On the inhibitor of vertebrate lysozyme from the bacterium *Methyloceanibacter superfactus*, the surface covered by the binder joined a greasy patch, formed largely by strands, to a charged patch at the end of the chain. The binder was a nanobody, a single antibody domain that reaches its target mainly through three loops, CDR1, CDR2 and CDR3. Residues of both proteins were numbered sequentially along the chains shown here.

Target sequence, possibly one domain of the protein: MLAGETPPEWVTTFGATLDGPPTPTIPVPLDGETYTLGFTCKANDCEANQLYVLFAPQARDAWGMLASPEGISWLGRPNKRIQDAITDALRK

Starting nanobody: EVKLVESGGGLVQPGGSLRLSCAASGSLLSLSLAGWYRQTPGKQRDLVADITIAGDTNYGDSVKGRFTISRDNTKNTVYLQMNSLKPEDTAVYYCYGRNFFREEYWGQGTQVTVSS

Co-folded model of the target and the binder:
Amino acid sequence: MLAGETPPEWVTTFGATLDGPPTPTIPVPLDGETYTLGFTCKANDCEANQLYVLFAPQARDAWGMLASPEGISWLGRPNKRIQDAITDALRK
Amino acid sequence: EVKLVESGGGLVQPGGSLRLSCAASGSLLSLSLAGWYRQTPGKQRDLVADITIAGDTNYGDSVKGRFTISRDNTKNTVYLQMNSLKPEDTAVYYCYGRNFFREEYWGQGTQVTVSS
């Protein structure tokens, strides 16, 4: 997440109502474990408000990439290794 | 359904430049991966370049350093800037897109011919 930014309300509501990765999911091998990448978006405006969420095994940690017309924002302060895991999975 | 429309192809001399454009219907953000492939007669389509929704790029070995892919979300367009063109770059260039659900979209192709 960018410093000083608050996630949009639809993102906060999504996080409060879901346990574990959104469906569908993509497996992400990382550090000898299998992480899970999921996708969701804003109701009625999906093409402009998209969220990718990477879950560590057993959901012990999660990080987000929020995509909008203004660009991307990182949620949960992922380091570069986690950021790269997300973007590499989008290519594979 | 997403539709992809290419433009900018044509005839150019060796050493010249072209800029290809690919306009996506609706929002380009629906494509987590977008890019360009090319095909010569009798061969499979080869990756030229791709770019993720986060802006991370990848290039085929034969075009690295000469071609640049970019995306403009305000114009819902993916670009391929092709510099230092060689006769071996002659091909039909196809715009490509893929969403998170692995659904793939292809343009109709635009001819690029590099010849004296």

All structures and effects described here were computed, the effects from scores of the modelled interfaces; none was measured by experiment.

In the starting model, CDR3 supplied the greasy contacts. Binder Phe100 lay against target Pro24, Ile26, Leu37, Gly38, Phe39 and Tyr52, and binder Phe101 against Pro24 and Phe39. The side chains of binder Arg98 and Arg102 hydrogen-bonded to the target backbone at Leu90 to Lys92. In CDR2, binder Asp50 and Asp56 formed salt bridges with target Arg91, while binder Ile53 touched Tyr52 and Ala67. In CDR1, binder Leu29 rested on target Ala48, Gln50, Ser68 and Pro69. This design was the first baseline.

Step 1 combined four mutations, T52E/T57E/N58E/R102L. The variant ranked far worse, and the baseline stayed. Binder Thr52, Thr57 and Asn58 in CDR2 had all been near target Arg91, and Arg102 in CDR3 had held the backbone of Lys92. The model gave no trustworthy placement for the variant. Crowding new negative charges near target Asp88 and the binder's own aspartates may have contributed, but the four effects cannot be separated.

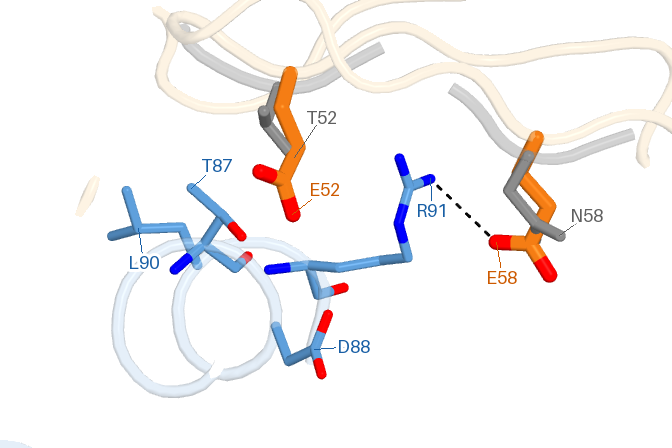
Close-up of T52E and N58E, with the old side chains gray, the new ones orange and target residues Thr87, Asp88, Leu90 and Arg91 blue. The close-ups each come from a single predicted structure, whose polar contacts are dashed; the text counts only contacts that most of the models share.

Step 2 was a single mutation in CDR2, D50Q. Predicted affinity was far lower, so the starting design remained the baseline. Binder Asp50 had formed a salt bridge with target Arg91. Glutamine is polar but uncharged and could not replace that bridge, which probably explains why the modelled complex was no longer reliable.

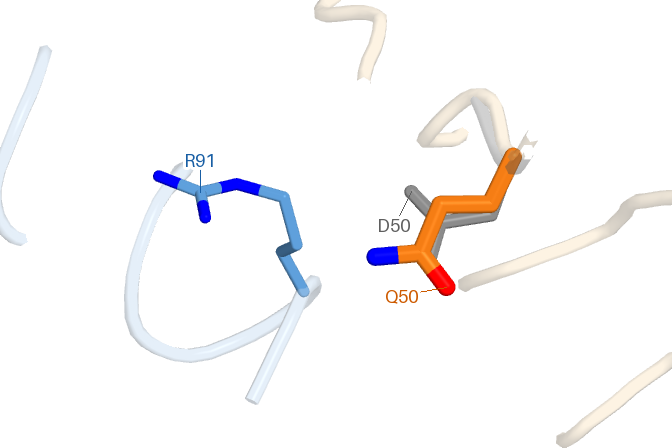
Close-up of D50Q beside target Arg91.

Step 3 changed the same residue, this time as D50M. It too ranked far worse and was set aside. Methionine offered target Arg91 a greasy side chain in place of a charged partner, and again no dependable pose emerged. The likely reason was the same as for glutamine: the negative charge was gone.

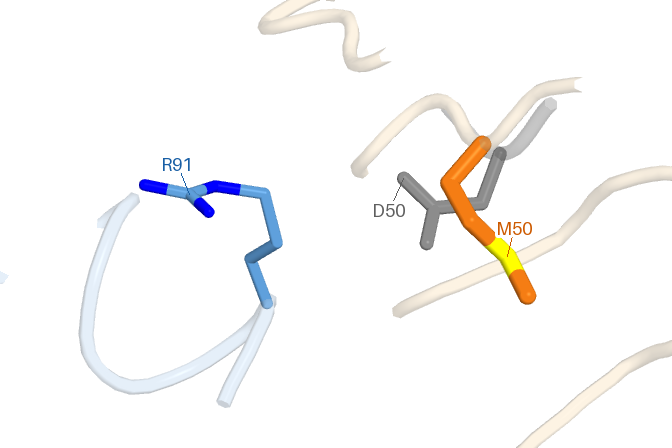
Close-up of D50M beside target Arg91.

Step 4 joined L31F/D56S/R98K/F101H. The variant ranked worse, though not drastically, and the baseline was kept. Residue 31 made no steady contact before or after. Ser56 still hydrogen-bonded to target Arg91 but had lost the salt bridge of Asp56. Lys98 reached the backbone of target Lys92 instead of that of Leu90 and Arg91, and His101 kept Pro24 but lost Phe39. Binder Ile53 also lost Tyr52. The missing charge at position 56 may have mattered, but no single mutation can be blamed.

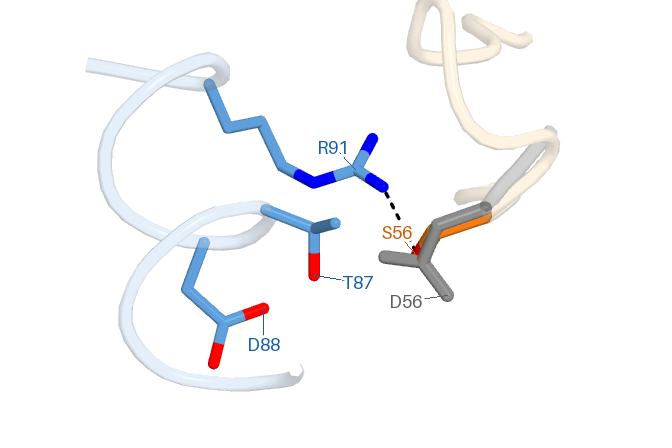
Close-up of D56S near target residues Thr87, Asp88 and Arg91.

Step 5 tested S30T in CDR1. It ranked about level with the baseline, which was left unchanged. Ser30 had only grazed target Gln50, whereas Thr30 settled against Glu47. Threonine is only slightly larger than serine, so a small effect was unsurprising.

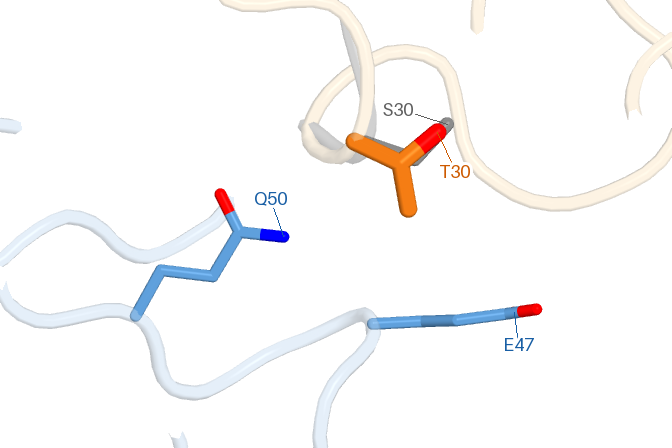
Close-up of S30T near target residues Glu47 and Gln50.

Step 6 brought together L33F/T52K/N58F/F101T. Predicted affinity fell far below that of the baseline, which stood. Binder Leu33 and Asn58 had both rested on target Arg91, Thr52 had lightly touched Thr87, Leu90 and Arg91, and Phe101 had covered Pro24 and Phe39. None of these contacts could be traced in the variant, whose pose was uncertain. Lysine at position 52 put a positive charge near the positive Arg91, a plausible but unproven source of trouble.

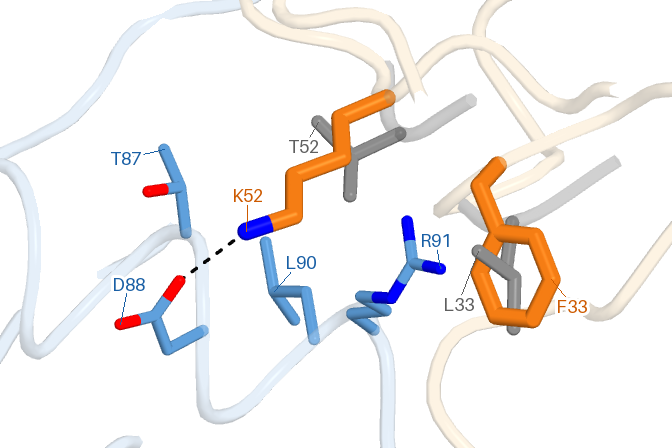
Close-up of T52K and L33F near target residues Thr87, Asp88, Leu90 and Arg91.

Step 7 carried I53Q/D56Y/F100W/R102D. This group ranked far worse and was not adopted. It altered two greasy contacts, Ile53 on target Tyr52 and Ala67 and Phe100 on the strand patch, together with the polar contacts of Asp56 and Arg102. The model could not place the variant with confidence. D56Y removed a negative charge facing target Arg91, which may be part of the reason, although the mutations were not tested apart.

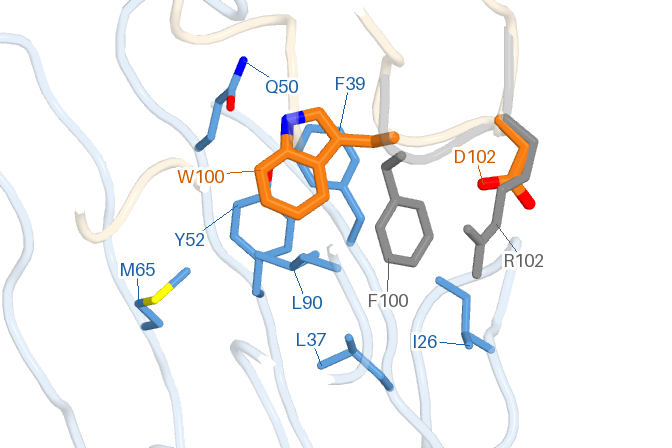
Close-up of F100W and R102D, with the variant laid onto the earlier design's pose, near target residues Ile26, Leu37, Phe39, Gln50, Tyr52, Met65 and Leu90.

Step 8 consisted of L29R/S32A/D50M/A54V. The result was again far worse than the baseline, which did not change. Binder Leu29 had covered target Ala48, Gln50, Ser68 and Pro69, Ser32 had touched Tyr52 and Leu90, and Ala54 had made only faint contacts. No credible pose was found. D50M had already ranked far worse alone, so the lost charge may account for much of the drop; the other three remain unresolved.

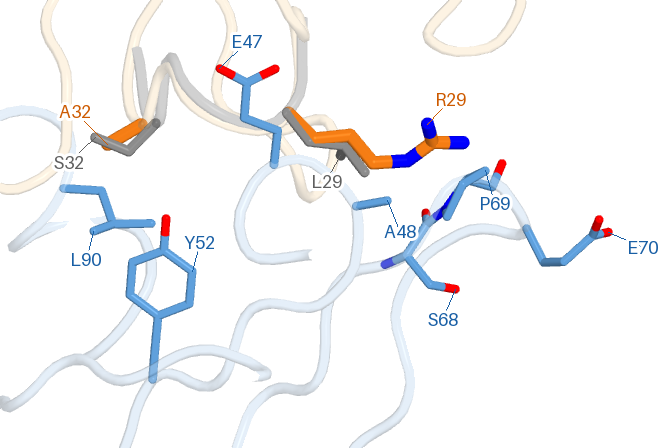
Close-up of L29R and S32A, with the variant laid onto the earlier design's pose, near target residues Glu47, Ala48, Tyr52, Ser68, Pro69, Glu70 and Leu90.

Step 9 made the changes L29S/T52F/A54S/R102S. They ranked far worse together, leaving the starting design in place. Ser29 was smaller and more polar than the leucine that had covered target Pro69 and its neighbors, and this may have weakened the CDR1 contact. Arg102, the partner of the Lys92 backbone, was lost in the same variant. With the binding pose unclear, the contributions could not be divided.

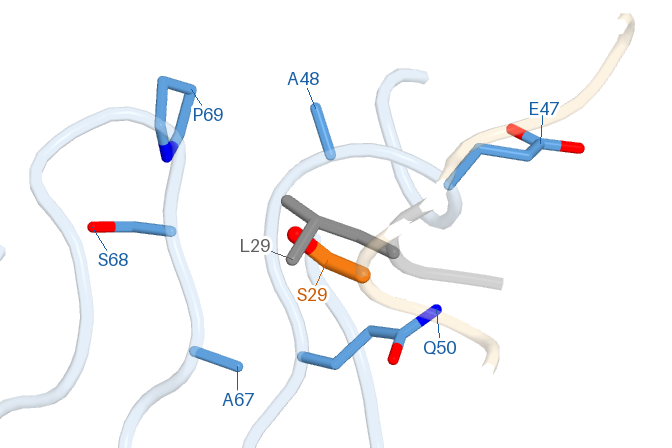
Close-up of L29S near target residues Glu47, Ala48, Gln50, Ala67, Ser68 and Pro69.

Step 10 introduced S27R/T52N/N58W/F100G. This variant ranked better, with higher predicted affinity, and became the new baseline. Gly100 gave up nearly all the contacts of Phe100, keeping only light touches on target Pro24, Phe39 and Tyr52. Elsewhere, the Asn52 side chain hydrogen-bonded to the backbone of target Thr87 and lay against Leu90, and Trp58 rested on Arg91, as Asn58 had. Arg27 still touched Glu47. Binder Asp56 gained a hydrogen bond to Thr87 but lost its backbone bond to Arg91; Phe101 gained Cys41 and Arg102 gained Pro24. The new polar contacts at Thr87 may have helped offset the lost ring, but the gain belonged to the group.

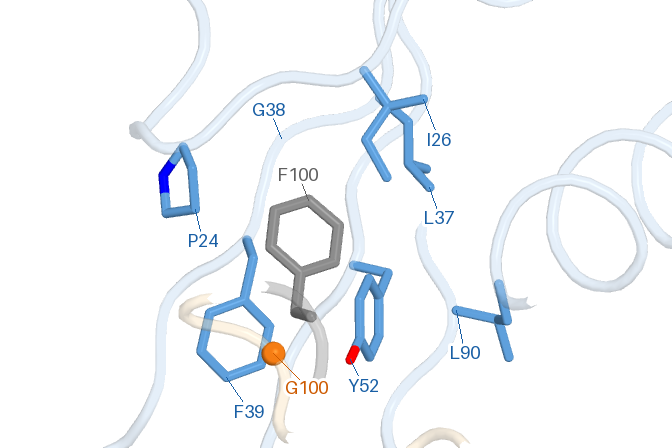
Close-up of F100G near target residues Pro24, Ile26, Leu37, Gly38, Phe39, Tyr52 and Leu90.

Step 11 added S30L to that design. Predicted affinity was higher again, and the variant replaced its parent as the baseline. Ser30 had sat against target Glu47; Leu30 instead covered Ser68 and Pro69. Leucine's larger, greasy side chain probably suited the proline better than serine did. As the only change, S30L could be credited with the improvement.

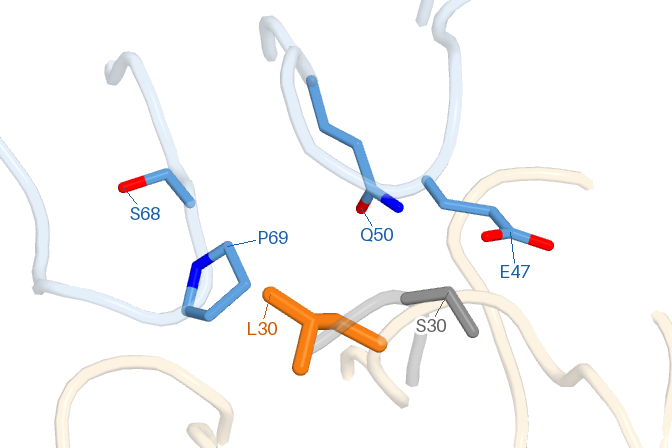
Close-up of S30L near target residues Glu47, Gln50, Ser68 and Pro69.

Step 12 applied S32T/N52T/W58N/G100F, returning positions 52, 58 and 100 to their starting residues. The variant ranked far worse and was dropped. Phe100 recovered its broad contacts on the strand patch and added target Leu90, yet this did not rescue the design. Thr52 lost the hydrogen bond to Thr87, Asn58 only brushed Arg91, and binder Leu30 and Asn73 both lost Pro69. More greasy contact at one position evidently did not guarantee a better rank, though the contacts do not show which mutation cost most.

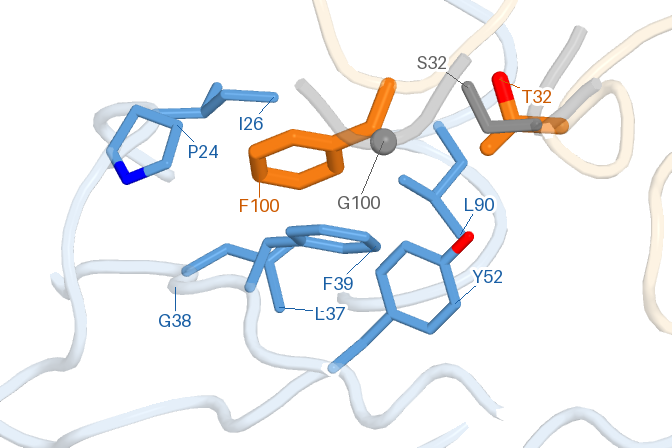
Close-up of G100F and S32T near target residues Pro24, Ile26, Leu37, Gly38, Phe39, Tyr52 and Leu90.

Step 13 reversed one earlier change with R27S. The rank was essentially unchanged, and the baseline kept its arginine. Arg27 had rested on target Glu47, while Ser27 made no lasting contact; binder Ala54 gained a contact with Thr87. The arginine's contact therefore seemed to contribute little in this design.

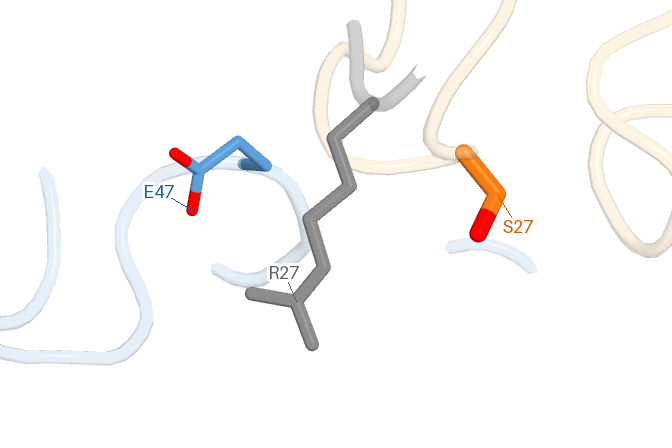
Close-up of R27S near target residue Glu47.

Step 14 grouped L33V/A54V/D56F/R102F. It ranked far worse, and the baseline held. Asp56 had hydrogen-bonded to target Thr87, while Arg102 had touched Pro24 and Ile26 and bonded to the backbone of Lys92. Phenylalanine could not supply a hydrogen bond from its side chain at either position, a probable handicap. The variant had no secure pose, and the separate effects stayed unknown.

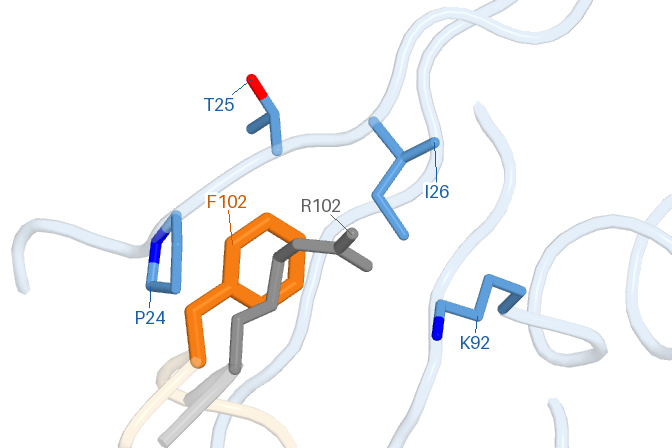
Close-up of R102F near target residues Pro24, Thr25, Ile26 and Lys92.

Step 15 was the single mutation G100L in CDR3. Predicted affinity was far lower, so glycine stayed. Gly100 had only skimmed target Pro24, Phe39 and Tyr52. Leucine added a bulky side chain that this version of the interface may not have had room for, and the model lost its firm placement. The starting design had accommodated Phe100, so the limit appeared to depend on the surrounding residues.

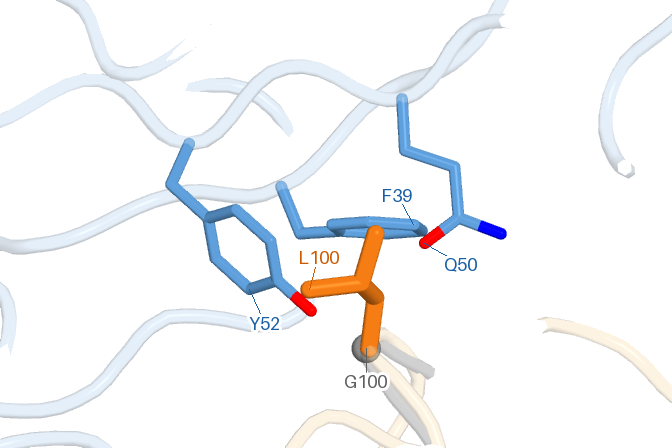
Close-up of G100L, with the variant laid onto the earlier design's pose, near target residues Phe39, Gln50 and Tyr52.

Step 16 returned to CDR2 with D50I. This mutation ranked far worse and was rejected. Asp50 had both touched target Arg91 and formed a salt bridge with it; Ile50 had no steady target contact, and the nanobody adopted a different pose. An uncharged, greasy side chain could not replace the bridge, consistent with the results for glutamine and methionine.

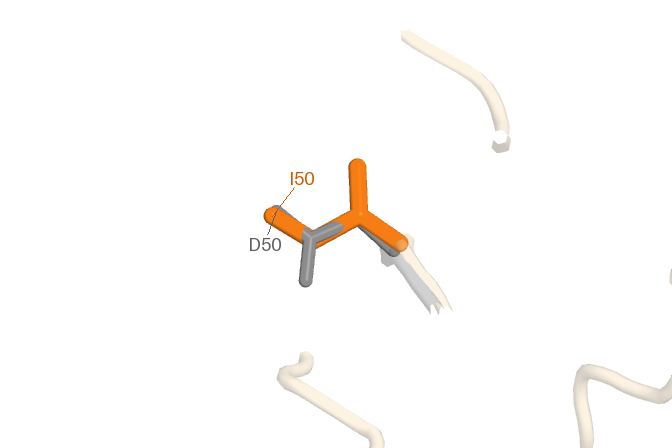
Close-up of D50I, with the old binder laid onto the new pose; no target residue is close enough to be drawn.

Step 17 tried L29I in CDR1. It performed about as well as the baseline, which was retained. In this design Leu29 touched target Cys46 and Glu47; Ile29 kept Cys46 only. The two side chains are similar in size and greasiness, which probably explains the small effect.

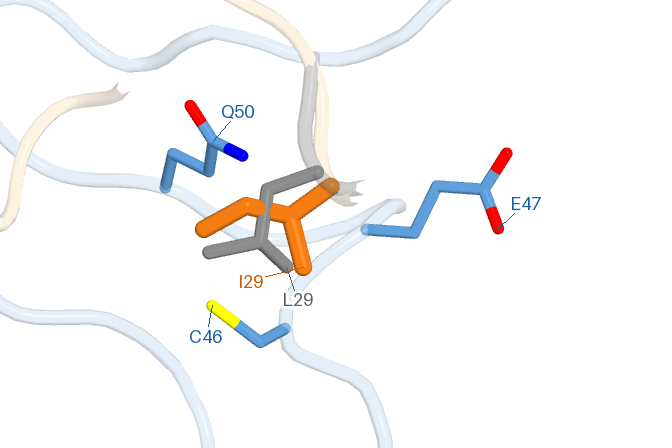
Close-up of L29I near target residues Cys46, Glu47 and Gln50.

Step 18 assembled L29Y/L30Y/N52W/F101L. The group ranked far worse, and the baseline was not replaced. Its targets were the CDR1 leucines, the asparagine bonded to Thr87, and Phe101, which had covered target Phe39, Cys41 and Cys46. No convincing pose remained. Trp52 was much bulkier than asparagine and may have fitted poorly, but the other changes could equally have contributed.

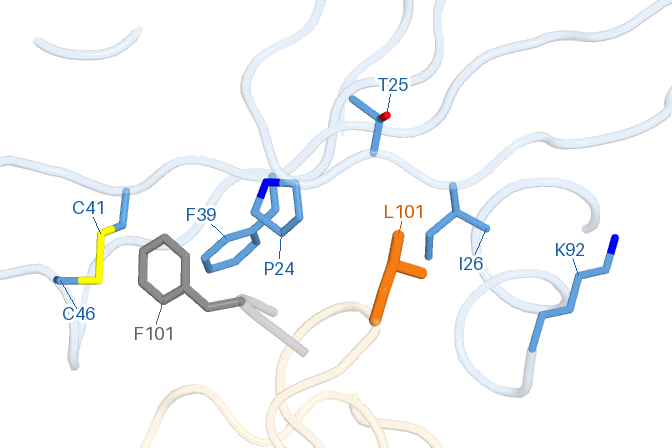
Close-up of F101L, with the variant laid onto the earlier design's pose, near target residues Pro24, Thr25, Ile26, Phe39, Cys41, Cys46 and Lys92.

Step 19 tested R27E. Its rank was about the same, and Arg27 was retained. Glu27 lost the steady contact with target Glu47, as might be expected between two negative charges, yet the overall prediction hardly moved.

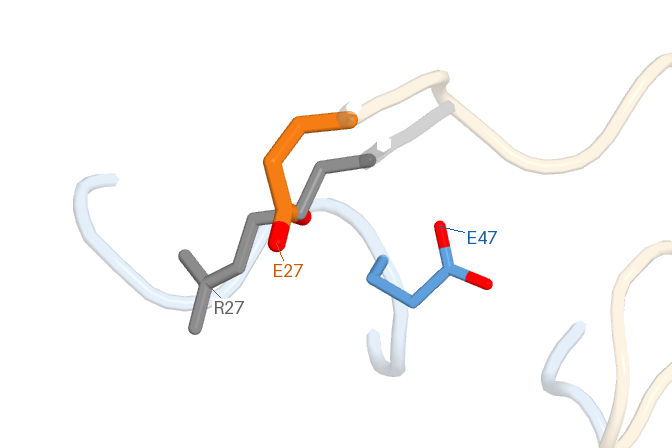
Close-up of R27E near target residue Glu47.

The best design was therefore the one from step 11, which ranked better than the start and carried S27R/S30L/T52N/N58W/F100G.

Final nanobody: EVKLVESGGGLVQPGGSLRLSCAASGRLLLLSLAGWYRQTPGKQRDLVADINIAGDTWYGDSVKGRFTISRDNTKNTVYLQMNSLKPEDTAVYYCYGRNGFREEYWGQGTQVTVSS

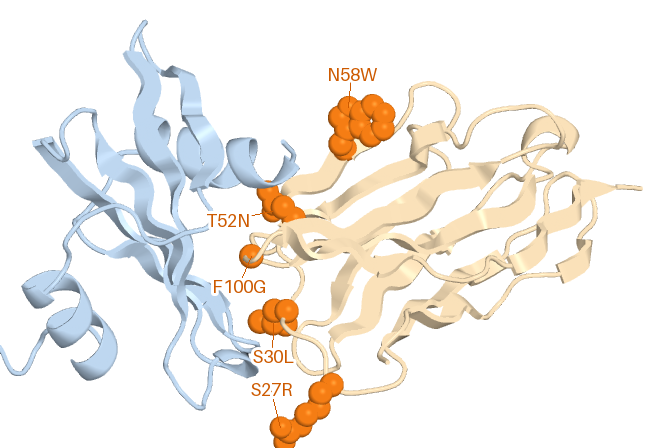
The whole final complex, with the target pale blue, the binder pale orange and the side chains that differ from the start shown as orange spheres.

Taken together, the predictions favored a binder that met target Arg91 with a negative charge. Asp50 was the clearest requirement: glutamine, methionine and isoleucine each ranked far worse as single changes. Asp56 also appeared worth keeping, since its replacements all ranked lower, but only in groups. Near target Ser68 and Pro69, the predictions favored a greasy side chain at position 30, where leucine alone improved on serine. Position 29 accepted leucine or isoleucine, whereas arginine, serine and tyrosine appeared only in losing groups.

Asn52, bonded to Thr87, and Trp58, resting on Arg91, belonged to the improved design, but neither was tested alone. Phe101 on the greasy patch and Arg102 at the Lys92 backbone likewise seemed best left in place, again on evidence from groups. At position 100, the predictions favored glycine in the final setting and advised against leucine; phenylalanine had worked acceptably only among the starting residues. Position 27 was permissive, with arginine, serine and glutamate ranking alike, so it offered freedom for other design needs.